# Nanobody mutations against a VRR-NUC protein

Target, a VRR-NUC domain-containing protein from Bacillales: MTESQIENYLKQEIEKLNGLCLKFVSPGNKGVPDRIIILPNGNVVFAELKNGKQGRLSALQVRMQAVLKRLKCRTYVLTTKTEVDKLIAELRVEL

Starting nanobody (numbered sequentially, without an antibody scheme): QVQLVESGGGLVQAGGSLRLSCAASRRSSSIGIMAWFRQAPGKEREFVAKIDWLDGSTTYGDSVKGRFTISRDNAEYLVYLQMDSLKPEDTAVYYCAARLGTFYRTSPEAFYYWGQGTQVTVSS

Here is the predicted structure of the unmutated complex.
Amino acid sequence: MTESQIENYLKQEIEKLNGLCLKFVSPGNKGVPDRIIILPNGNVVFAELKNGKQGRLSALQVRMQAVLKRLKCRTYVLTTKTEVDKLIAELRVEL
Amino acid sequence: QVQLVESGGGLVQAGGSLRLSCAASRRSSSIGIMAWFRQAPGKEREFVAKIDWLDGSTTYGDSVKGRFTISRDNAEYLVYLQMDSLKPEDTAVYYCAARLGTFYRTSPEAFYYWGQGTQVTVSS
Repeated sequence: MTESQIENYLKQEIEKLNGLCLKFVSPGNKGVPDRIIILPNGNVVFAELKNGKQGRLSALQVRMQAVLKRLKCRTYVLTTKTEVDKLIAELRVEL
Repeated sequence: QVQLVESGGGLVQAGGSLRLSCAASRRSSSIGIMAWFRQAPGKEREFVAKIDWLDGSTTYGDSVKGRFTISRDNAEYLVYLQMDSLKPEDTAVYYCAARLGTFYRTSPEAFYYWGQGTQVTVSS
């Protein structure tokens, strides 16, 4: 699956949980995750989508992920449909 | 997909040291946390240590603080558990575990991938 296909799959699966999976854009802040996920229990999760074999986080993405972790935000890097399925199963149990 | 393989278990006398290793069969930038658990006969799995892959921060179970050290090789997705000042009570099957993303819970249910375990036996 392409990065775009994995991203669309993630969005669809989050919507089945009655959540939002929005494109995350922050002008002036390079390296923010691709998606912000908002769930019916009020939890927020960030997701970065990468092509499985060759995808690497840029230095800016690594720095941003570290900031988000320091702020105790949940962040994920997802590279396959199977990894999306794992995340969805975890989120479903928490609802 | 991800398979975890532990090695380095064995028999050691009390007061001795042992180093466990865990390797992921597939390297993935998606692994966020790797951890060690242990299970003694007749007991539930117990959290031993975890390491966050992004920043290298570590957390230890109370029973092993100051005696065990978790570490990593970033390039190879290898995790080590250095076990010093071993006691008979440390006798258990030691399991490597991993999960996607960041998370603060240390219960076994928070982990997605598990190895088969390696036996550590500490004799008095």

Every structure and binding outcome here is computed, not measured.

## Round 1: G to L at position 101, T to I at position 102

Q: In CDR3, G101 grazes target T75 and Y76, while T102 hydrogen-bonds to the backbone of target C73 and T75. Is the L101/I102 variant predicted to bind more strongly than the starting design?

A: No, far more weakly. No reliable pose emerges. Bulk at 101 or loss of the hydroxyl at 102 may disrupt the loop's pairing with the target strand.

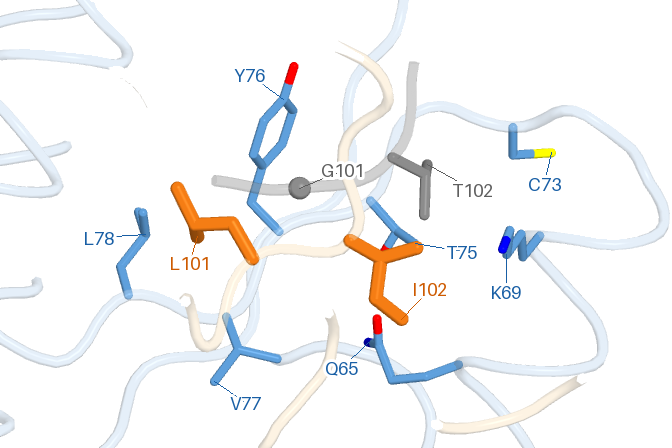
Binder L101 and I102 with target C73, T75 and Y76; in close-ups, old side chains are gray, new ones orange and target residues blue. Dashes in these pictures mark polar contacts in a single prediction; the discussion ignores those that don't recur across predictions.

## Round 2: S to I at position 29

Q: S29 in CDR1 only brushes target G55, V77 and T79. With isoleucine here, does predicted binding go up, down or stay flat?

A: Up. I29 rests against target K50, V77 and T79, probably covering nonpolar surface that serine is too small to reach. This becomes the running best.

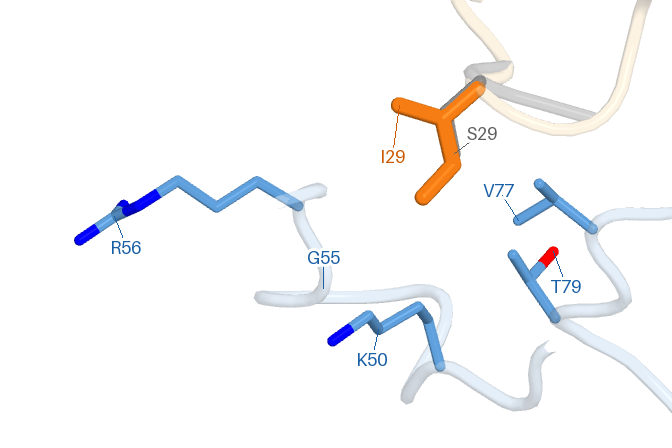
Binder S to I at position 29, with target K50, V77 and T79.

## Round 3: S to Q at position 28, L to Y at position 100

Q: S28 in CDR1 hydrogen-bonds to target E83, and L100 in CDR3 lies against target Y76 and E83. Is the variant predicted to be tighter or looser than the running best?

A: Looser. Y100 adds contact with target K86, but Q28 hardly reaches E83. The lost hydrogen bond may outweigh the extra packing, though either mutation could be responsible.

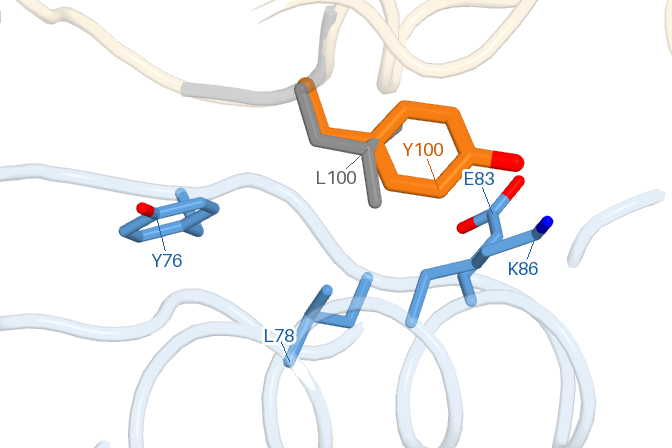
Binder L to Y at position 100, with target Y76, E83 and K86.

## Round 4: R to N at position 99, F to Q at position 103

Q: In CDR3, R99 salt-bridges to target E90 and hydrogen-bonds to target Y76, despite lying near the target's positive R74. F103 leans on that arginine. Is the variant a stronger predicted binder than the running best?

A: No, much weaker, with no dependable pose. Asparagine cannot form the salt bridge and glutamine has no ring to lay against R74, so both losses could matter.

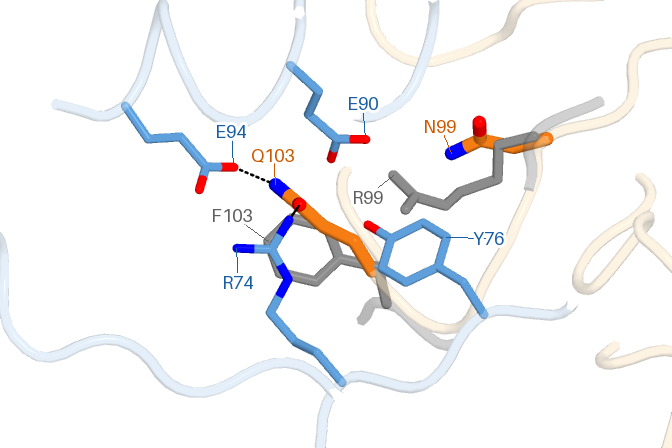
Binder N99 and Q103, with target R74, Y76 and E90.

## Round 5: D to S at position 55, Y to Q at position 113

Q: D55 in CDR2 forms a salt bridge with target K69, and Y113 in CDR3 packs against target K86. Is predicted binding up, down or flat?

A: Sharply down. Both new residues barely meet the target. Binder L54 also loses target A66, while binder S57 and Y112 lose hydrogen bonds to target K69 and E90. The pair seems to loosen the grip on both helices.

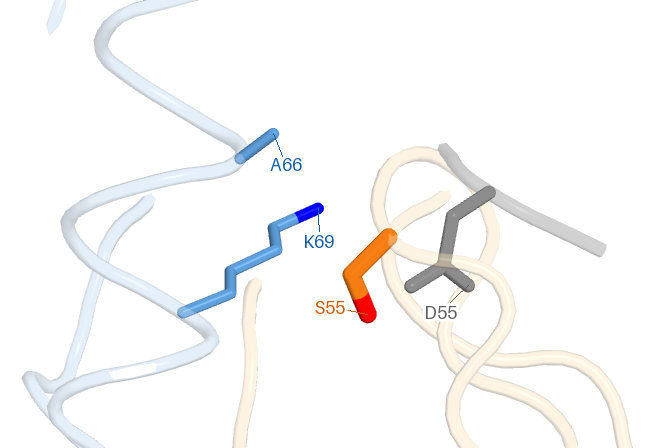
Binder D to S at position 55, with target A66 and K69.

## Round 6: I to L at position 29, Y to V at position 113

Q: Binder I29 sits on target K50, V77 and T79, and binder Y113 on target K86. Is the variant modelled as tighter or looser than the running best?

A: Much looser. L29 shifts to target G55 and T79, and V113 makes no lasting contact. Leucine's different branching and valine's short reach may each cost packing.

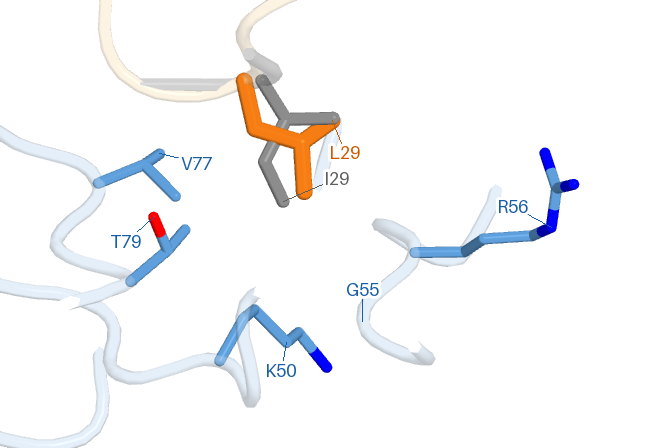
Binder I to L at position 29, with target K50, G55, V77 and T79.

## Round 7: Y to E at position 112, Y to R at position 113

Q: Both CDR3 tyrosines lie against target K86, and Y112 also packs against and hydrogen-bonds to target E90. Is the charged variant predicted to bind more strongly than the running best?

A: No, far more weakly, and its placement is uncertain. Both rings are gone, and E112 could repel target E90 while R113 repels target K86.

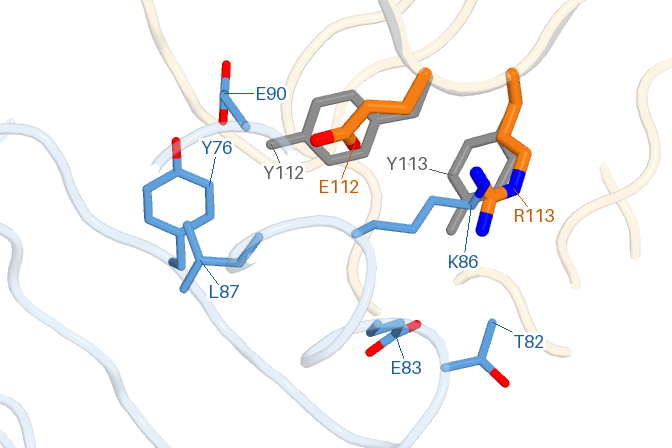
Binder E112 and R113 laid onto the earlier design's pose, with target K86 and E90.

## Round 8: L to Y at position 100, Y to N at position 112

Q: Binder L100 touches target Y76 and E83, and binder Y112 spans target K86 and E90. Does computed binding go up, down or stay flat?

A: Far down, with no trustworthy pose. Y100 appears in the milder loss of round 3, which casts suspicion on the missing ring at 112 without proving it responsible.

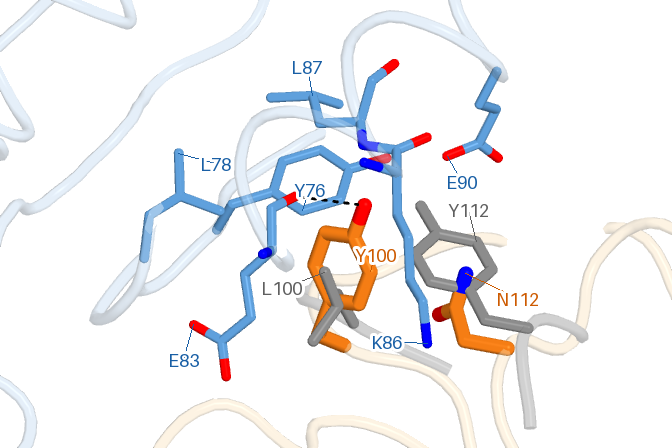
Binder Y100 and N112, with target Y76, E83, K86 and E90.

## Round 9: D to N at position 55, L to F at position 100

Q: Binder D55 pairs with target K69, and binder L100 nestles against target Y76 and E83. Is the variant expected to be tighter or looser than the running best?

A: Far looser, and no convincing complex forms. Asparagine keeps aspartate's size but drops its charge, suggesting, like round 5, that the salt bridge matters. F100 may also crowd its site.

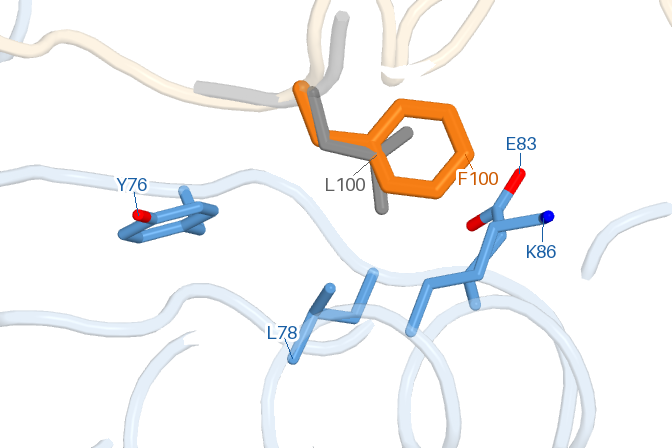
Binder L to F at position 100, with target Y76, E83 and K86.

## Round 10: I to V at position 29

Q: Binder I29 covers target K50, V77 and T79. Is the smaller valine predicted to bind more strongly than the running best?

A: No, about equally. V29 keeps target V77 and trades the others for target G55 and L57, so either beta-branched hydrophobic residue seems to fit. The running best keeps I29.

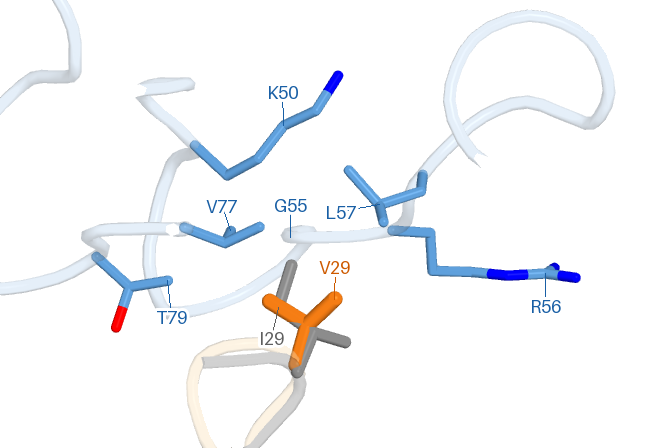
Binder I to V at position 29, with target G55, L57 and V77.

## Round 11: I to V at position 29, R to N at position 99

Q: Binder I29 contacts target K50, V77 and T79, while binder R99 bonds to target Y76 and E90. Is predicted binding up, down or flat?

A: Steeply down, without a reliable pose. Since V29 alone makes little difference, N99 is the likely cause: it lacks the length and charge to pair with E90.

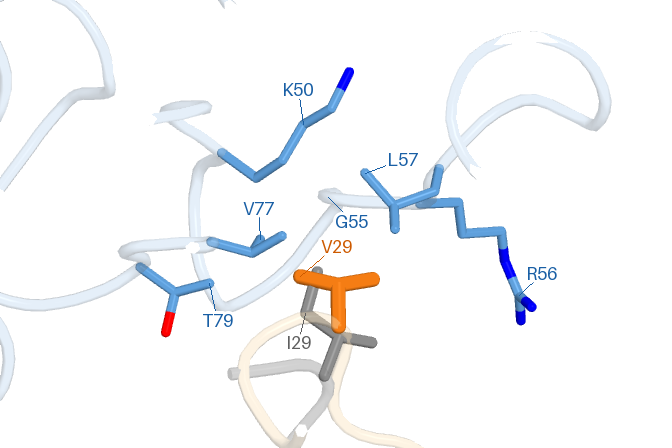
Binder I to V at position 29, with target K50, V77 and T79.

## Round 12: I to L at position 29, L to S at position 54

Q: Binder I29 rests on target K50, V77 and T79, and L54 in CDR2 on helical target residues Q65 and A66. Is the variant predicted to be tighter or looser than the running best?

A: Looser. L29 only skims its patch, and S54 just brushes target K69. Reduced nonpolar packing at both sites plausibly contributes.

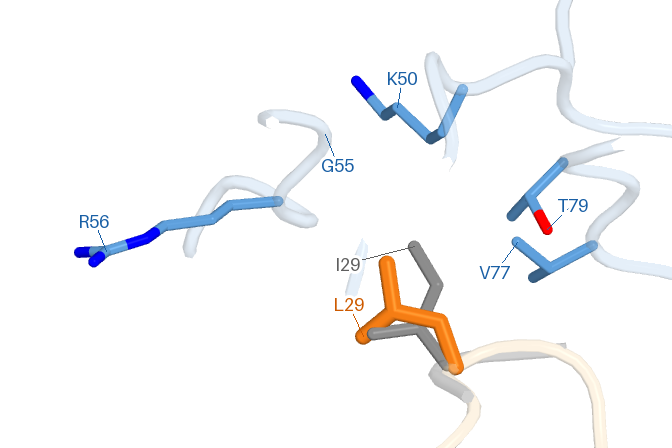
Binder I to L at position 29, with target G55, R56, V77 and T79.

## Round 13: S to R at position 30, Y to D at position 104

Q: S30 in CDR1 hydrogen-bonds to target E83, and Y104 in CDR3 leans on target K69. Is the variant a stronger predicted binder than the running best?

A: No, much weaker, with no settled pose. Both new charges look complementary, but arginine may be too large for serine's space, and aspartate gives up the ring's packing.

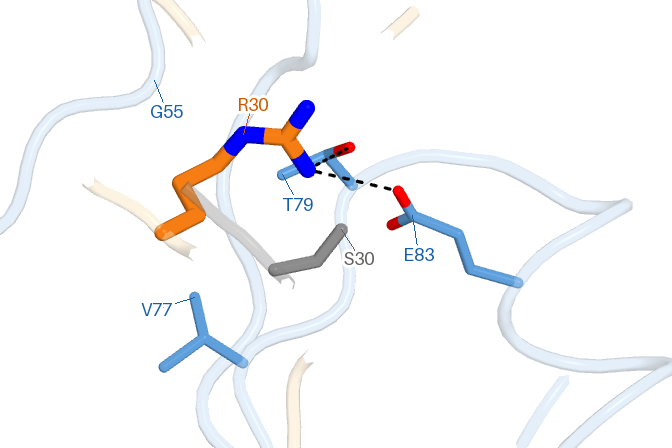
Binder S to R at position 30, with target V77, T79 and E83.

## Round 14: L to I at position 54, F to Y at position 103

Q: Binder L54 lies on target Q65 and A66, and binder F103 on target R74. Does modelled binding go up, down or stay flat?

A: Up. I54 keeps both contacts and adds target V62, while Y103 still lies on R74. Wider coverage of the helix may help, though the two effects cannot be separated. Both mutations join I29 in the running best.

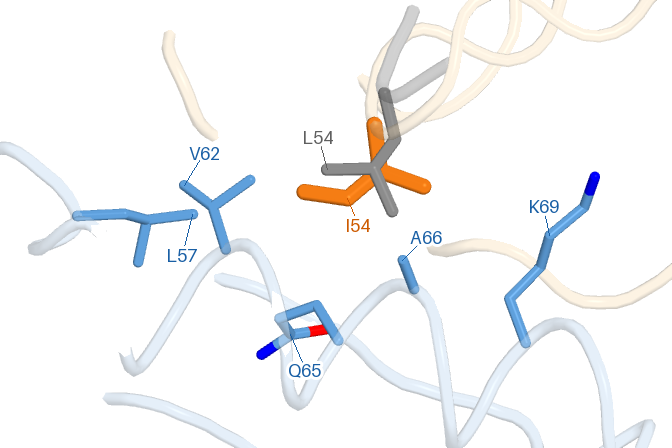
Binder L to I at position 54, with target V62, Q65 and A66.

## Round 15: I to A at position 33, Y to F at position 112

Q: I33 in CDR1 has no regular target contact. Binder Y112 packs against target K86 and E90, hydrogen-bonding to the latter. Is the variant predicted to be tighter or looser than the running best?

A: Tighter. F112 keeps the packing without the hydrogen bond, A33 stays off the target, and binder L100 gains target K86. The hydroxyl appears dispensable, but the contacts do not reveal which mutation helps. Both are carried forward.

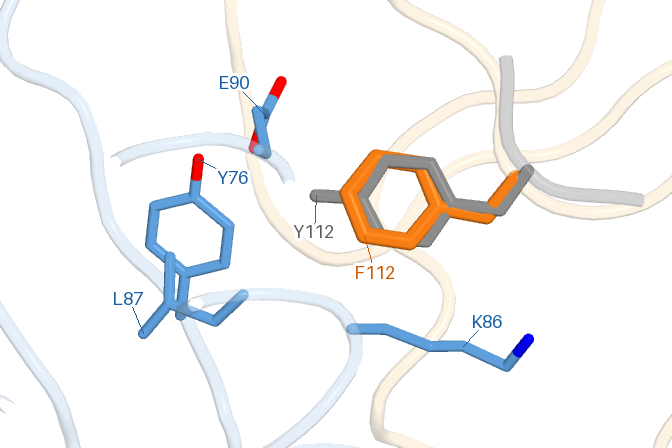
Binder Y to F at position 112, with target K86 and E90.

## Round 16: T to R at position 102, F to L at position 112

Q: Binder T102 touches target K69 and hydrogen-bonds to target C73 and T75, while binder F112 covers target K86 and E90. Is the variant predicted to bind more strongly than the running best?

A: No, far more weakly, with no credible pose. Arginine may disturb the strand pairing and repel K69, and leucine lacks the ring's broad face.

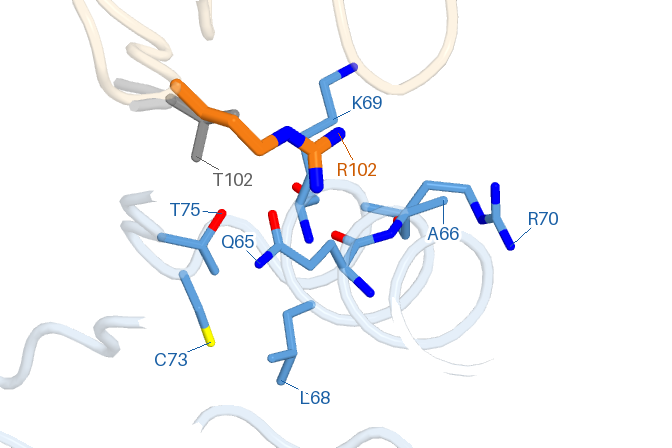
Binder R102 and L112 laid onto the earlier design's pose, with target K69, C73 and T75.

## The final design

The overall best comes from round 15: QVQLVESGGGLVQAGGSLRLSCAASRRSISIGAMAWFRQAPGKEREFVAKIDWIDGSTTYGDSVKGRFTISRDNAEYLVYLQMDSLKPEDTAVYYCAARLGTYYRTSPEAFFYWGQGTQVTVSS

It carries the mutations to I29, A33, I54, Y103 and F112. It is predicted to bind far better than the start, with moderate confidence in the modelled interface.

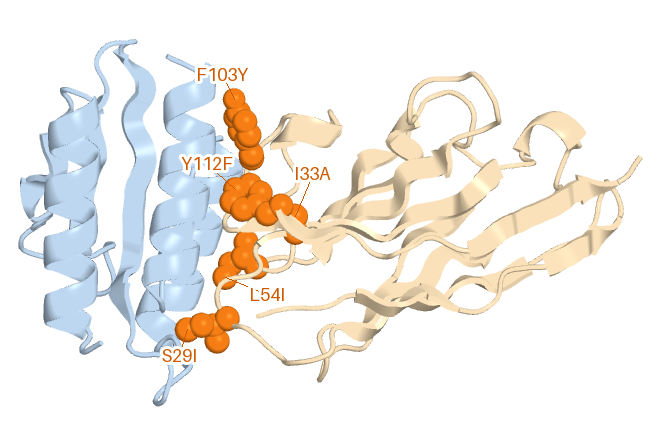
The final complex, with the target pale blue, the binder pale orange and side chains that differ from the start as orange spheres.

## What this target wants

The predictions favor a beta-branched hydrophobic residue at binder position 29, against target V77, and a long, positive arginine at binder position 99, reaching target Y76 and E90. These two preferences have the most direct support.

The rest are inferred from paired mutations and contacts. Target K69 is best met by binder D52, D55 and S57, with I54 covering the same helix. Target C73 and T75 pair with binder T102, next to a small G101, and target E83 suits a small hydrogen-bond donor such as binder S30. Binder L100 covers target Y76, E83 and K86. Aromatic rings are favored at binder position 103, against target R74, and at 112 and 113, along the target helix bearing K86 and E90.

The predictions argue against neutralizing binder D55 or R99, enlarging binder positions 30 and 100 to 102, using leucine at 29, or trading interface rings for small or charged side chains, even where the charge looks complementary.